Nanobody candidates against a MerR family transcriptional regulator

The target is a MerR family transcriptional regulator from Bacillaceae, possibly a single domain of it: MHYYTKSQLAKKCNMPESTLHNRLDDFSEYFSPIEVNNQLYYKERDTYKLRVIQGMRTTKPAHSTSEIRKVLKEINKDFKKLDELEQFLNKIK
The starting binder is a nanobody, with residues numbered sequentially along the chain: QVQLQESGGGLVQPGGSLRLSCAASGTTLSTGSNGWYRQAPGKERELVASINRYGNLYYAESVEGRFTISRDNVKNTLYLQMNSLKPEDTAMYYCRDGRTFSWGQGTQVTVSS

Both the structures and the effects on binding described here were computed from models, and none has been tested in the lab.

1. The first candidate carried Y to N at position 58, in CDR2, and is predicted to strengthen binding. In the starting design, Y58 lay against the target's R69, a helix residue. N58 kept that contact and added a hydrogen bond to the target's E29, in the loop after the helix that holds D25. Two binder serines also gained hydrogen bonds in the model: S33 to the target's S28, and S50 to E29. A likely reason for the gain is that a small polar side chain suits this charged patch better than a large aromatic one. The substitution was carried forward, so N58 became part of the parent.

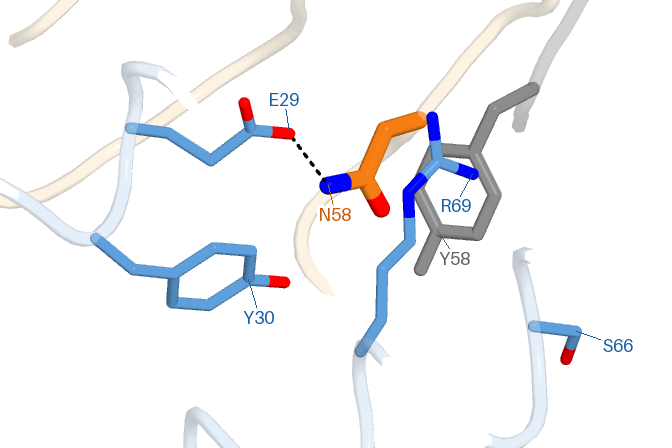
Y58N in close-up, with target residues E29, Y30, S66 and R69 in blue, the old side chain in gray and the new one in orange. These views use one predicted model apiece and draw its polar contacts as dashes; some don't hold up in repeat predictions, and the text doesn't count them.

2. Next came R to P at position 99, in CDR3, and this candidate scores far below the parent. R99 sat at the edge of the interface, making only slight contact with the target's H21 and D25. With proline there, the model no longer settled on a dependable way for the two proteins to bind, so there are no new contacts to compare. Proline has no charge to offer the acidic D25, and it also stiffens the backbone; either could have contributed. The parent kept R99.

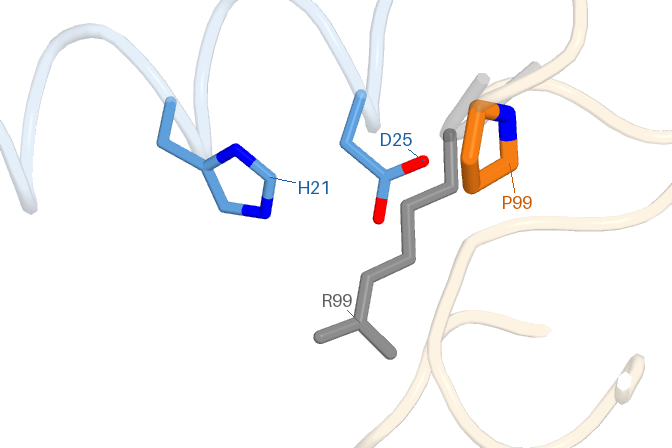
R99P in close-up, with target residues H21 and D25.

3. F to L at position 101, also in CDR3, has a strongly negative predicted effect. In the parent, F101 was buried against five target residues: S28, F31, P33, L40 and Y42. The leucine version gave no trustworthy bound arrangement. Leucine is greasy too, but it is smaller and lacks the aromatic ring, which may leave this mostly hydrophobic pocket poorly filled. F101 stayed.

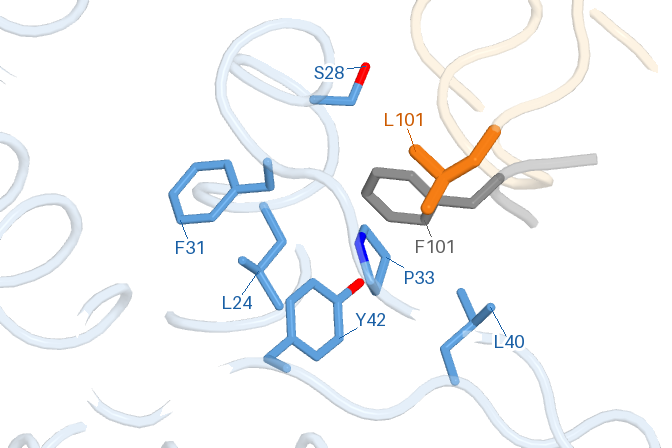
F101L, tried in the parent carrying N58, with target residues L24, S28, F31, P33, L40 and Y42.

4. T to H at position 31, in CDR1, left predicted binding about where it was. T31 only grazed the target's D25, and H31 did the same. The larger side chain found no new partner, which fits the flat result. With nothing gained, the parent went on unchanged.

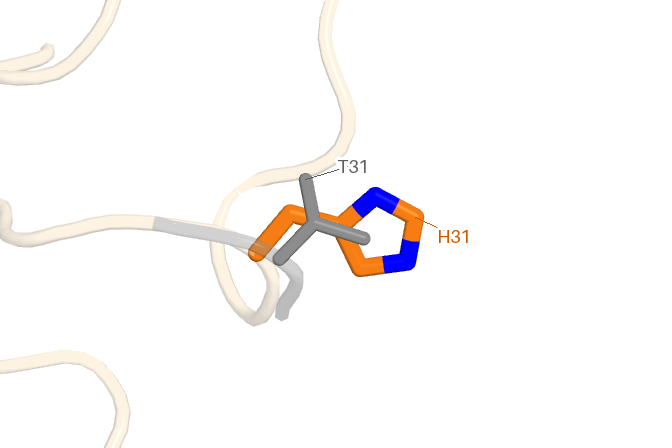
T31H in close-up, with no target residue near enough to be drawn.

5. S to G at position 33, in CDR1, is predicted to weaken binding severely. S33 was tightly engaged with the target: its backbone hydrogen-bonded to D25, while its side chain hydrogen-bonded to D25 and S28 and rested against D25. Glycine has no side chain, so it cannot make the side-chain bonds, and that loss is the probable cause. The model offered no reliable pose for the variant, and S33 was retained.

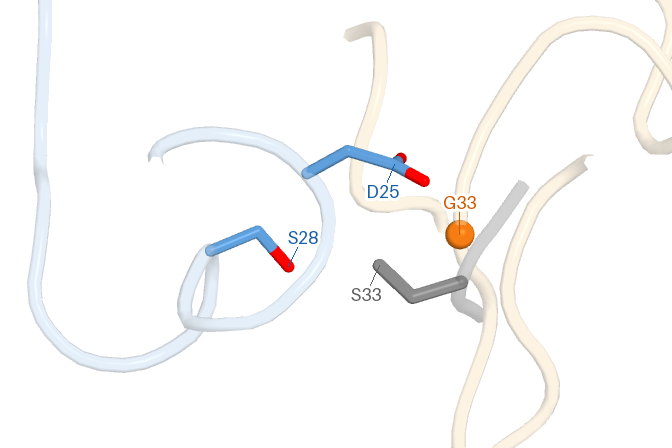
S33G in close-up, with target residues D25 and S28.

6. With N to S at position 56, in CDR2, the candidate scores above the parent. N56 had merely brushed the target's R69, whereas S56 formed a hydrogen bond to it. The short hydroxyl side chain seems to meet the arginine better than asparagine did, though why the longer amide fell short is not clear from the contacts. S56 joined N58 in the new parent.

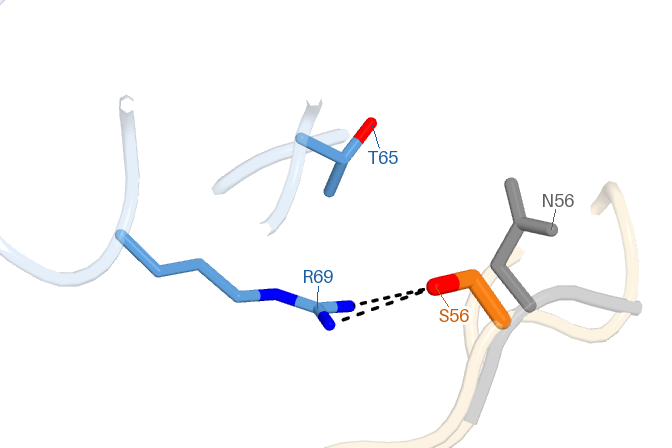
N56S in close-up, with target residues T65 and R69.

7. Position 33 was then changed from S to R, and the predicted effect is again strongly negative. The parent's serine still held D25 through both backbone and side chain, and reached S28 as well. Arginine's positive charge might have been expected to attract the acidic D25, yet no convincing bound structure emerged. Its size is the likelier problem, since the serine it replaced sat close against the target. S33 remained in the parent.

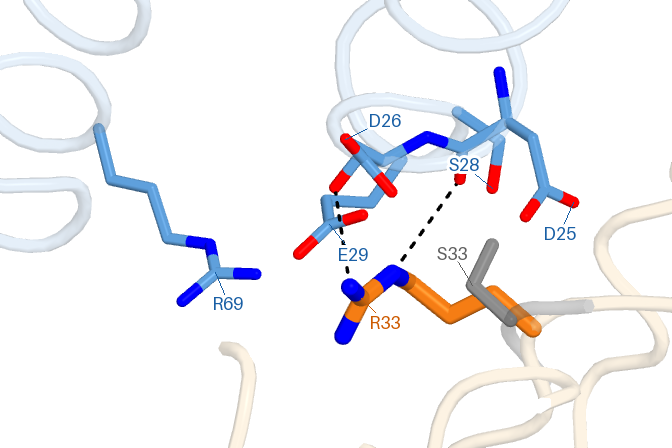
S33R in close-up, with target residues D25, D26, S28, E29 and R69.

8. F to V at position 101 is predicted to diminish binding, a plain loss. F101 had been packed against the target's S28, F31, P33 and L40. V101 still touched P33 and L40 but no longer reached S28 or F31. Valine is hydrophobic but much smaller than phenylalanine, so it probably covers too little of the pocket. The phenylalanine was kept.

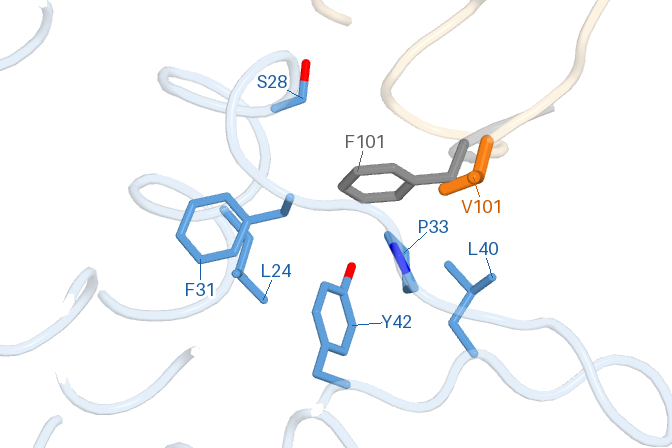
F101V in close-up, with target residues L24, S28, F31, P33, L40 and Y42.

9. N to Q at position 34, in CDR1, is predicted to boost binding by a large margin. Neither N34 nor Q34 made a steady contact with the target, so the benefit cannot come from a direct interaction. The one contact gained was elsewhere: the binder's R99 now lay against the target's D25. Glutamine is one carbon longer than asparagine and may have shifted the binder's own loops slightly, but the contacts do not really account for so large an effect. Q34 was carried forward alongside S56 and N58.

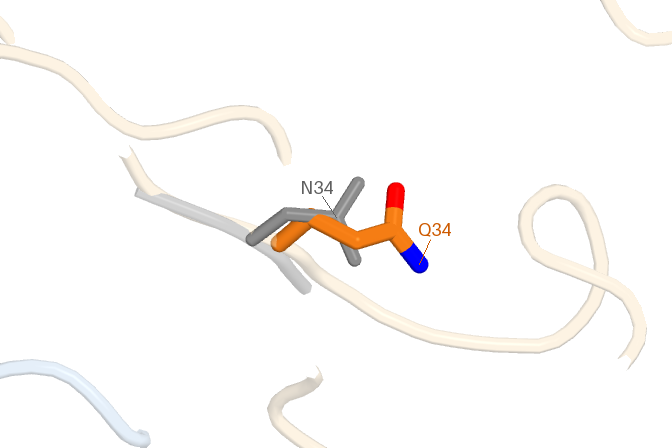
N34Q in close-up, with no target residue near enough to be drawn.

10. F to L at position 101 was tried a second time, now in the parent with Q34, S56 and N58, and it again scores far below that parent. F101 was once more in contact with S28, F31, P33, L40 and Y42 on the target, and leucine once more left the model without a dependable pose. The repeat suggests that the need for a large aromatic side chain here did not depend on the earlier background. F101 stayed.

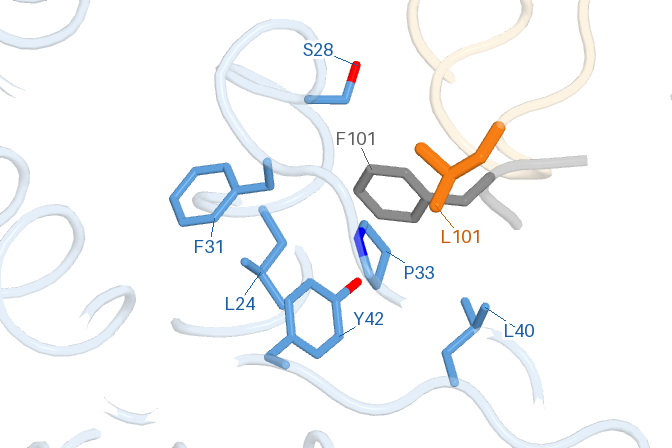
F101L, tried in the parent carrying Q34, S56 and N58, with target residues L24, S28, F31, P33, L40 and Y42.

11. Isoleucine in place of phenylalanine at position 101 also brings a large predicted loss. I101 kept its contact with the target's P33 and L40 but lost S28, F31 and Y42. Those are the same two survivors seen with valine, which suggests that a branched aliphatic side chain fills only part of the pocket. The parent was not changed.

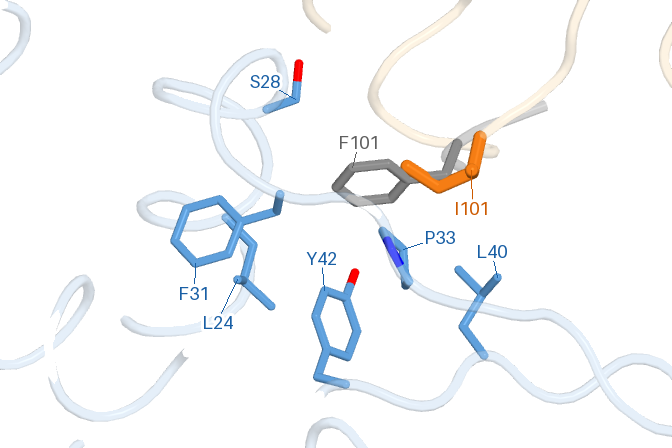
F101I in close-up, with target residues L24, S28, F31, P33, L40 and Y42.

12. R to F at position 96, in CDR3, is predicted to weaken binding greatly. The side chain of R96 had hydrogen-bonded to the target's backbone at S28 and F31. F96 barely met S28, and the neighboring F101 lost its contact with F31. The binder's R53 did pick up a salt bridge with D25, but that evidently did not compensate. Phenylalanine cannot form side-chain hydrogen bonds, which probably explains much of the loss. R96 was retained.

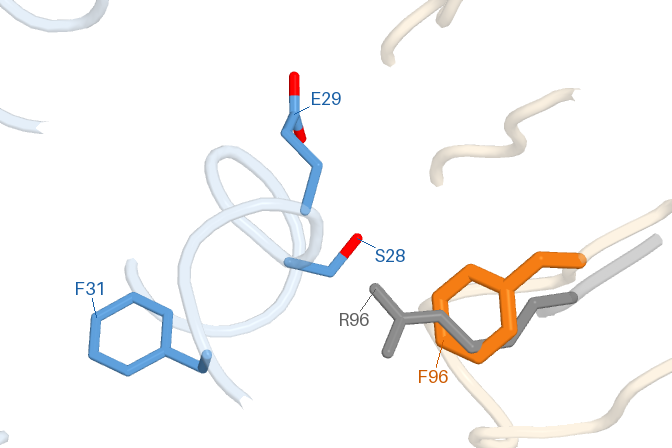
R96F in close-up, with target residues S28, E29 and F31.

13. For S to I at position 50, in CDR2, the predicted effect is strongly negative. S50 had donated its place at the interface to a hydrogen bond with the target's E29. Isoleucine is bulkier and nonpolar, so it can neither form that bond nor sit comfortably beside a charged glutamate. The variant had no reliable pose of its own, and S50 was kept.

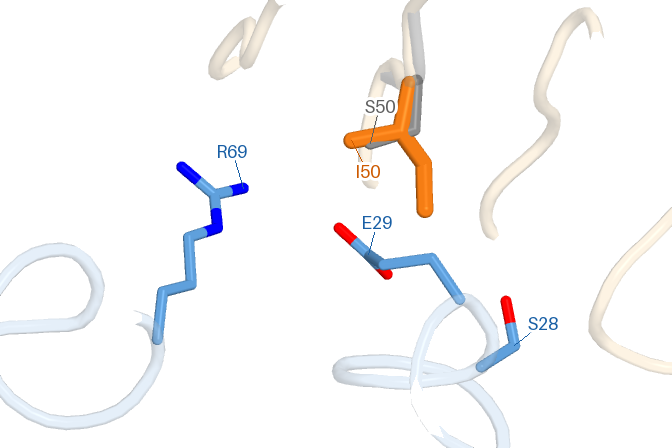
S50I, laid onto the pose of the earlier design, with target residues S28, E29 and R69.

14. R to S at position 99 scores far below the parent. By this stage R99 was well engaged: it hydrogen-bonded to the target's H21, formed a salt bridge with D25, lay against D25, and bonded to it through its backbone too. S99 kept the backbone bond and made a side-chain hydrogen bond to D25, but lost H21 and the salt bridge. A short, neutral side chain probably cannot replace arginine's reach and charge. The arginine stayed.

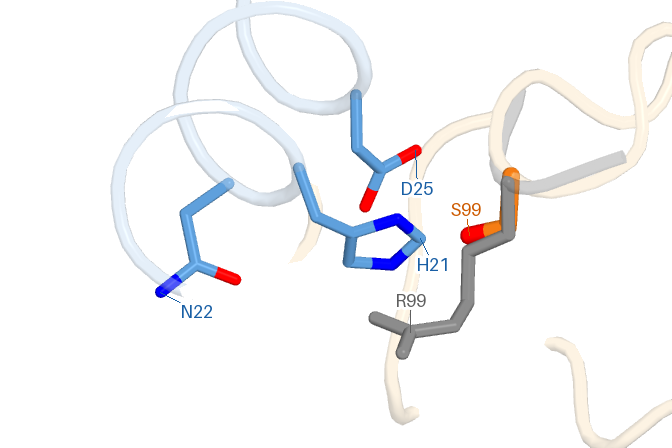
R99S in close-up, with target residues H21, N22 and D25.

15. With F to R at position 101, predicted binding falls sharply. The phenylalanine's surroundings on the target, including F31, P33, L40 and Y42, are largely hydrophobic or aromatic. Arginine is long enough to reach them, but burying its charge there is likely to be costly. No believable bound arrangement came out of the model, and the parent held on to F101.

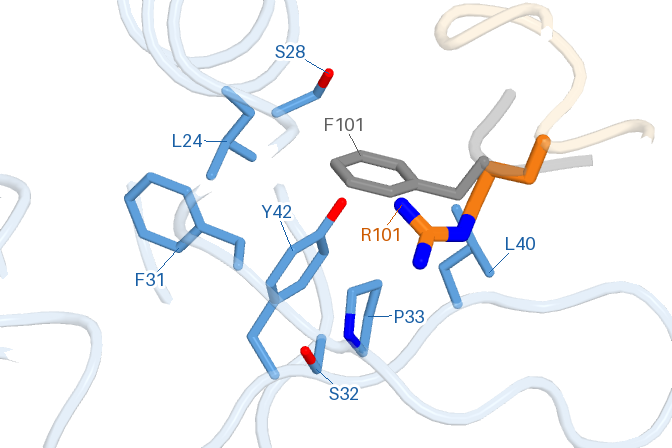
F101R in close-up, with target residues L24, S28, F31, S32, P33, L40 and Y42.

16. N to Y at position 52, in CDR2, is predicted to weaken binding by a wide margin, although it added contacts. N52 had only grazed the target's D26 and R69. Y52 lay against D26, E29 and R69, hydrogen-bonded to the latter two, and was accompanied by a new salt bridge from the binder's R53 to D25. In exchange, S33 lost its packing against D25, S50 its bond to E29 and S56 its bond to R69. The bulky ring may have crowded out these smaller partners. N52 remained.

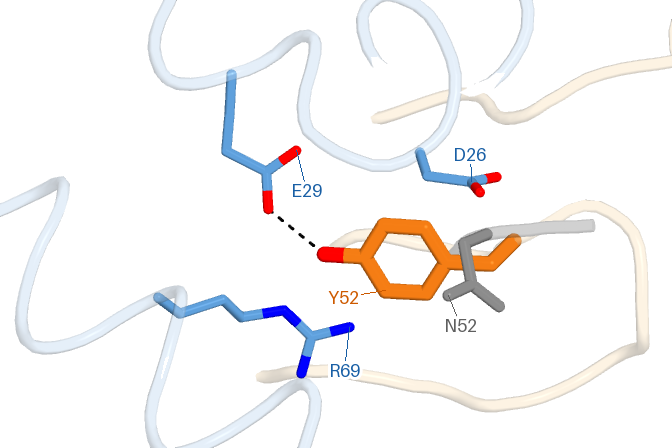
N52Y in close-up, with target residues D26, E29 and R69.

17. S to W at position 33 has a strongly negative predicted effect. The serine's close contact with D25 and its hydrogen bond to S28 were replaced by a side chain far larger and mostly nonpolar, and the model found no dependable pose. Size is again the likely obstacle at this snug position. S33 stayed in the parent.

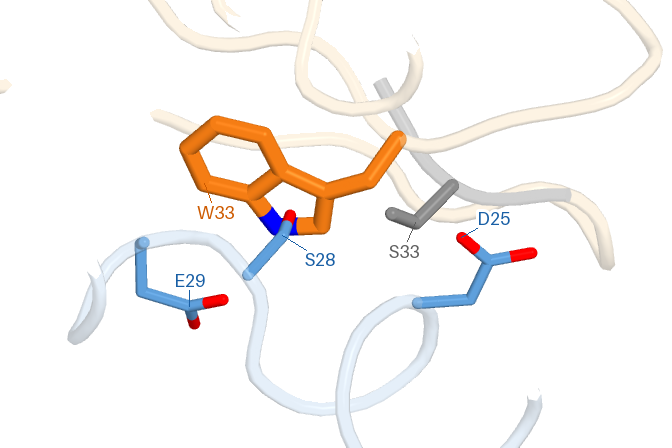
S33W in close-up, with target residues D25, S28 and E29.

The best design overall is therefore the parent carrying Q34, S56 and N58, predicted to bind far better than the starting nanobody: QVQLQESGGGLVQPGGSLRLSCAASGTTLSTGSQGWYRQAPGKERELVASINRYGSLNYAESVEGRFTISRDNVKNTLYLQMNSLKPEDTAMYYCRDGRTFSWGQGTQVTVSS

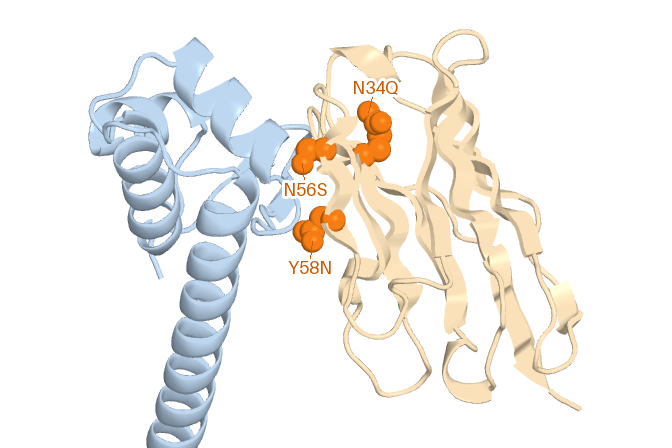
The whole complex, with the target in pale blue, the binder in pale orange and the side chains that differ from the start as orange spheres.

What this target wants from a binder, as far as the predictions go, is one large aromatic anchor surrounded by well-placed polar and charged side chains. The anchor is F101, set against S28, F31, P33, L40 and Y42 of the target. Leucine, isoleucine, valine and arginine all scored lower there, so the predictions favor keeping phenylalanine and avoiding smaller aliphatic or charged replacements.

Around D25, the predictions favor a serine at position 33, small but able to hydrogen-bond; glycine, arginine and tryptophan all fared far worse. They also favor arginine at 99, where charge and reach serve D25 and H21, and arginine at 96, which holds the target's backbone at S28 and F31.

In CDR2, small polar side chains look best: S50 and N58 toward E29, and S56 toward R69. A greasy residue at 50 or a bulky one at 52 is best avoided, since new contacts can cost more than they bring. Q34 is the least understood lesson, helpful in the model without touching the target. R53, E44 and L47 also meet the target, but they were never varied, so their importance remains open.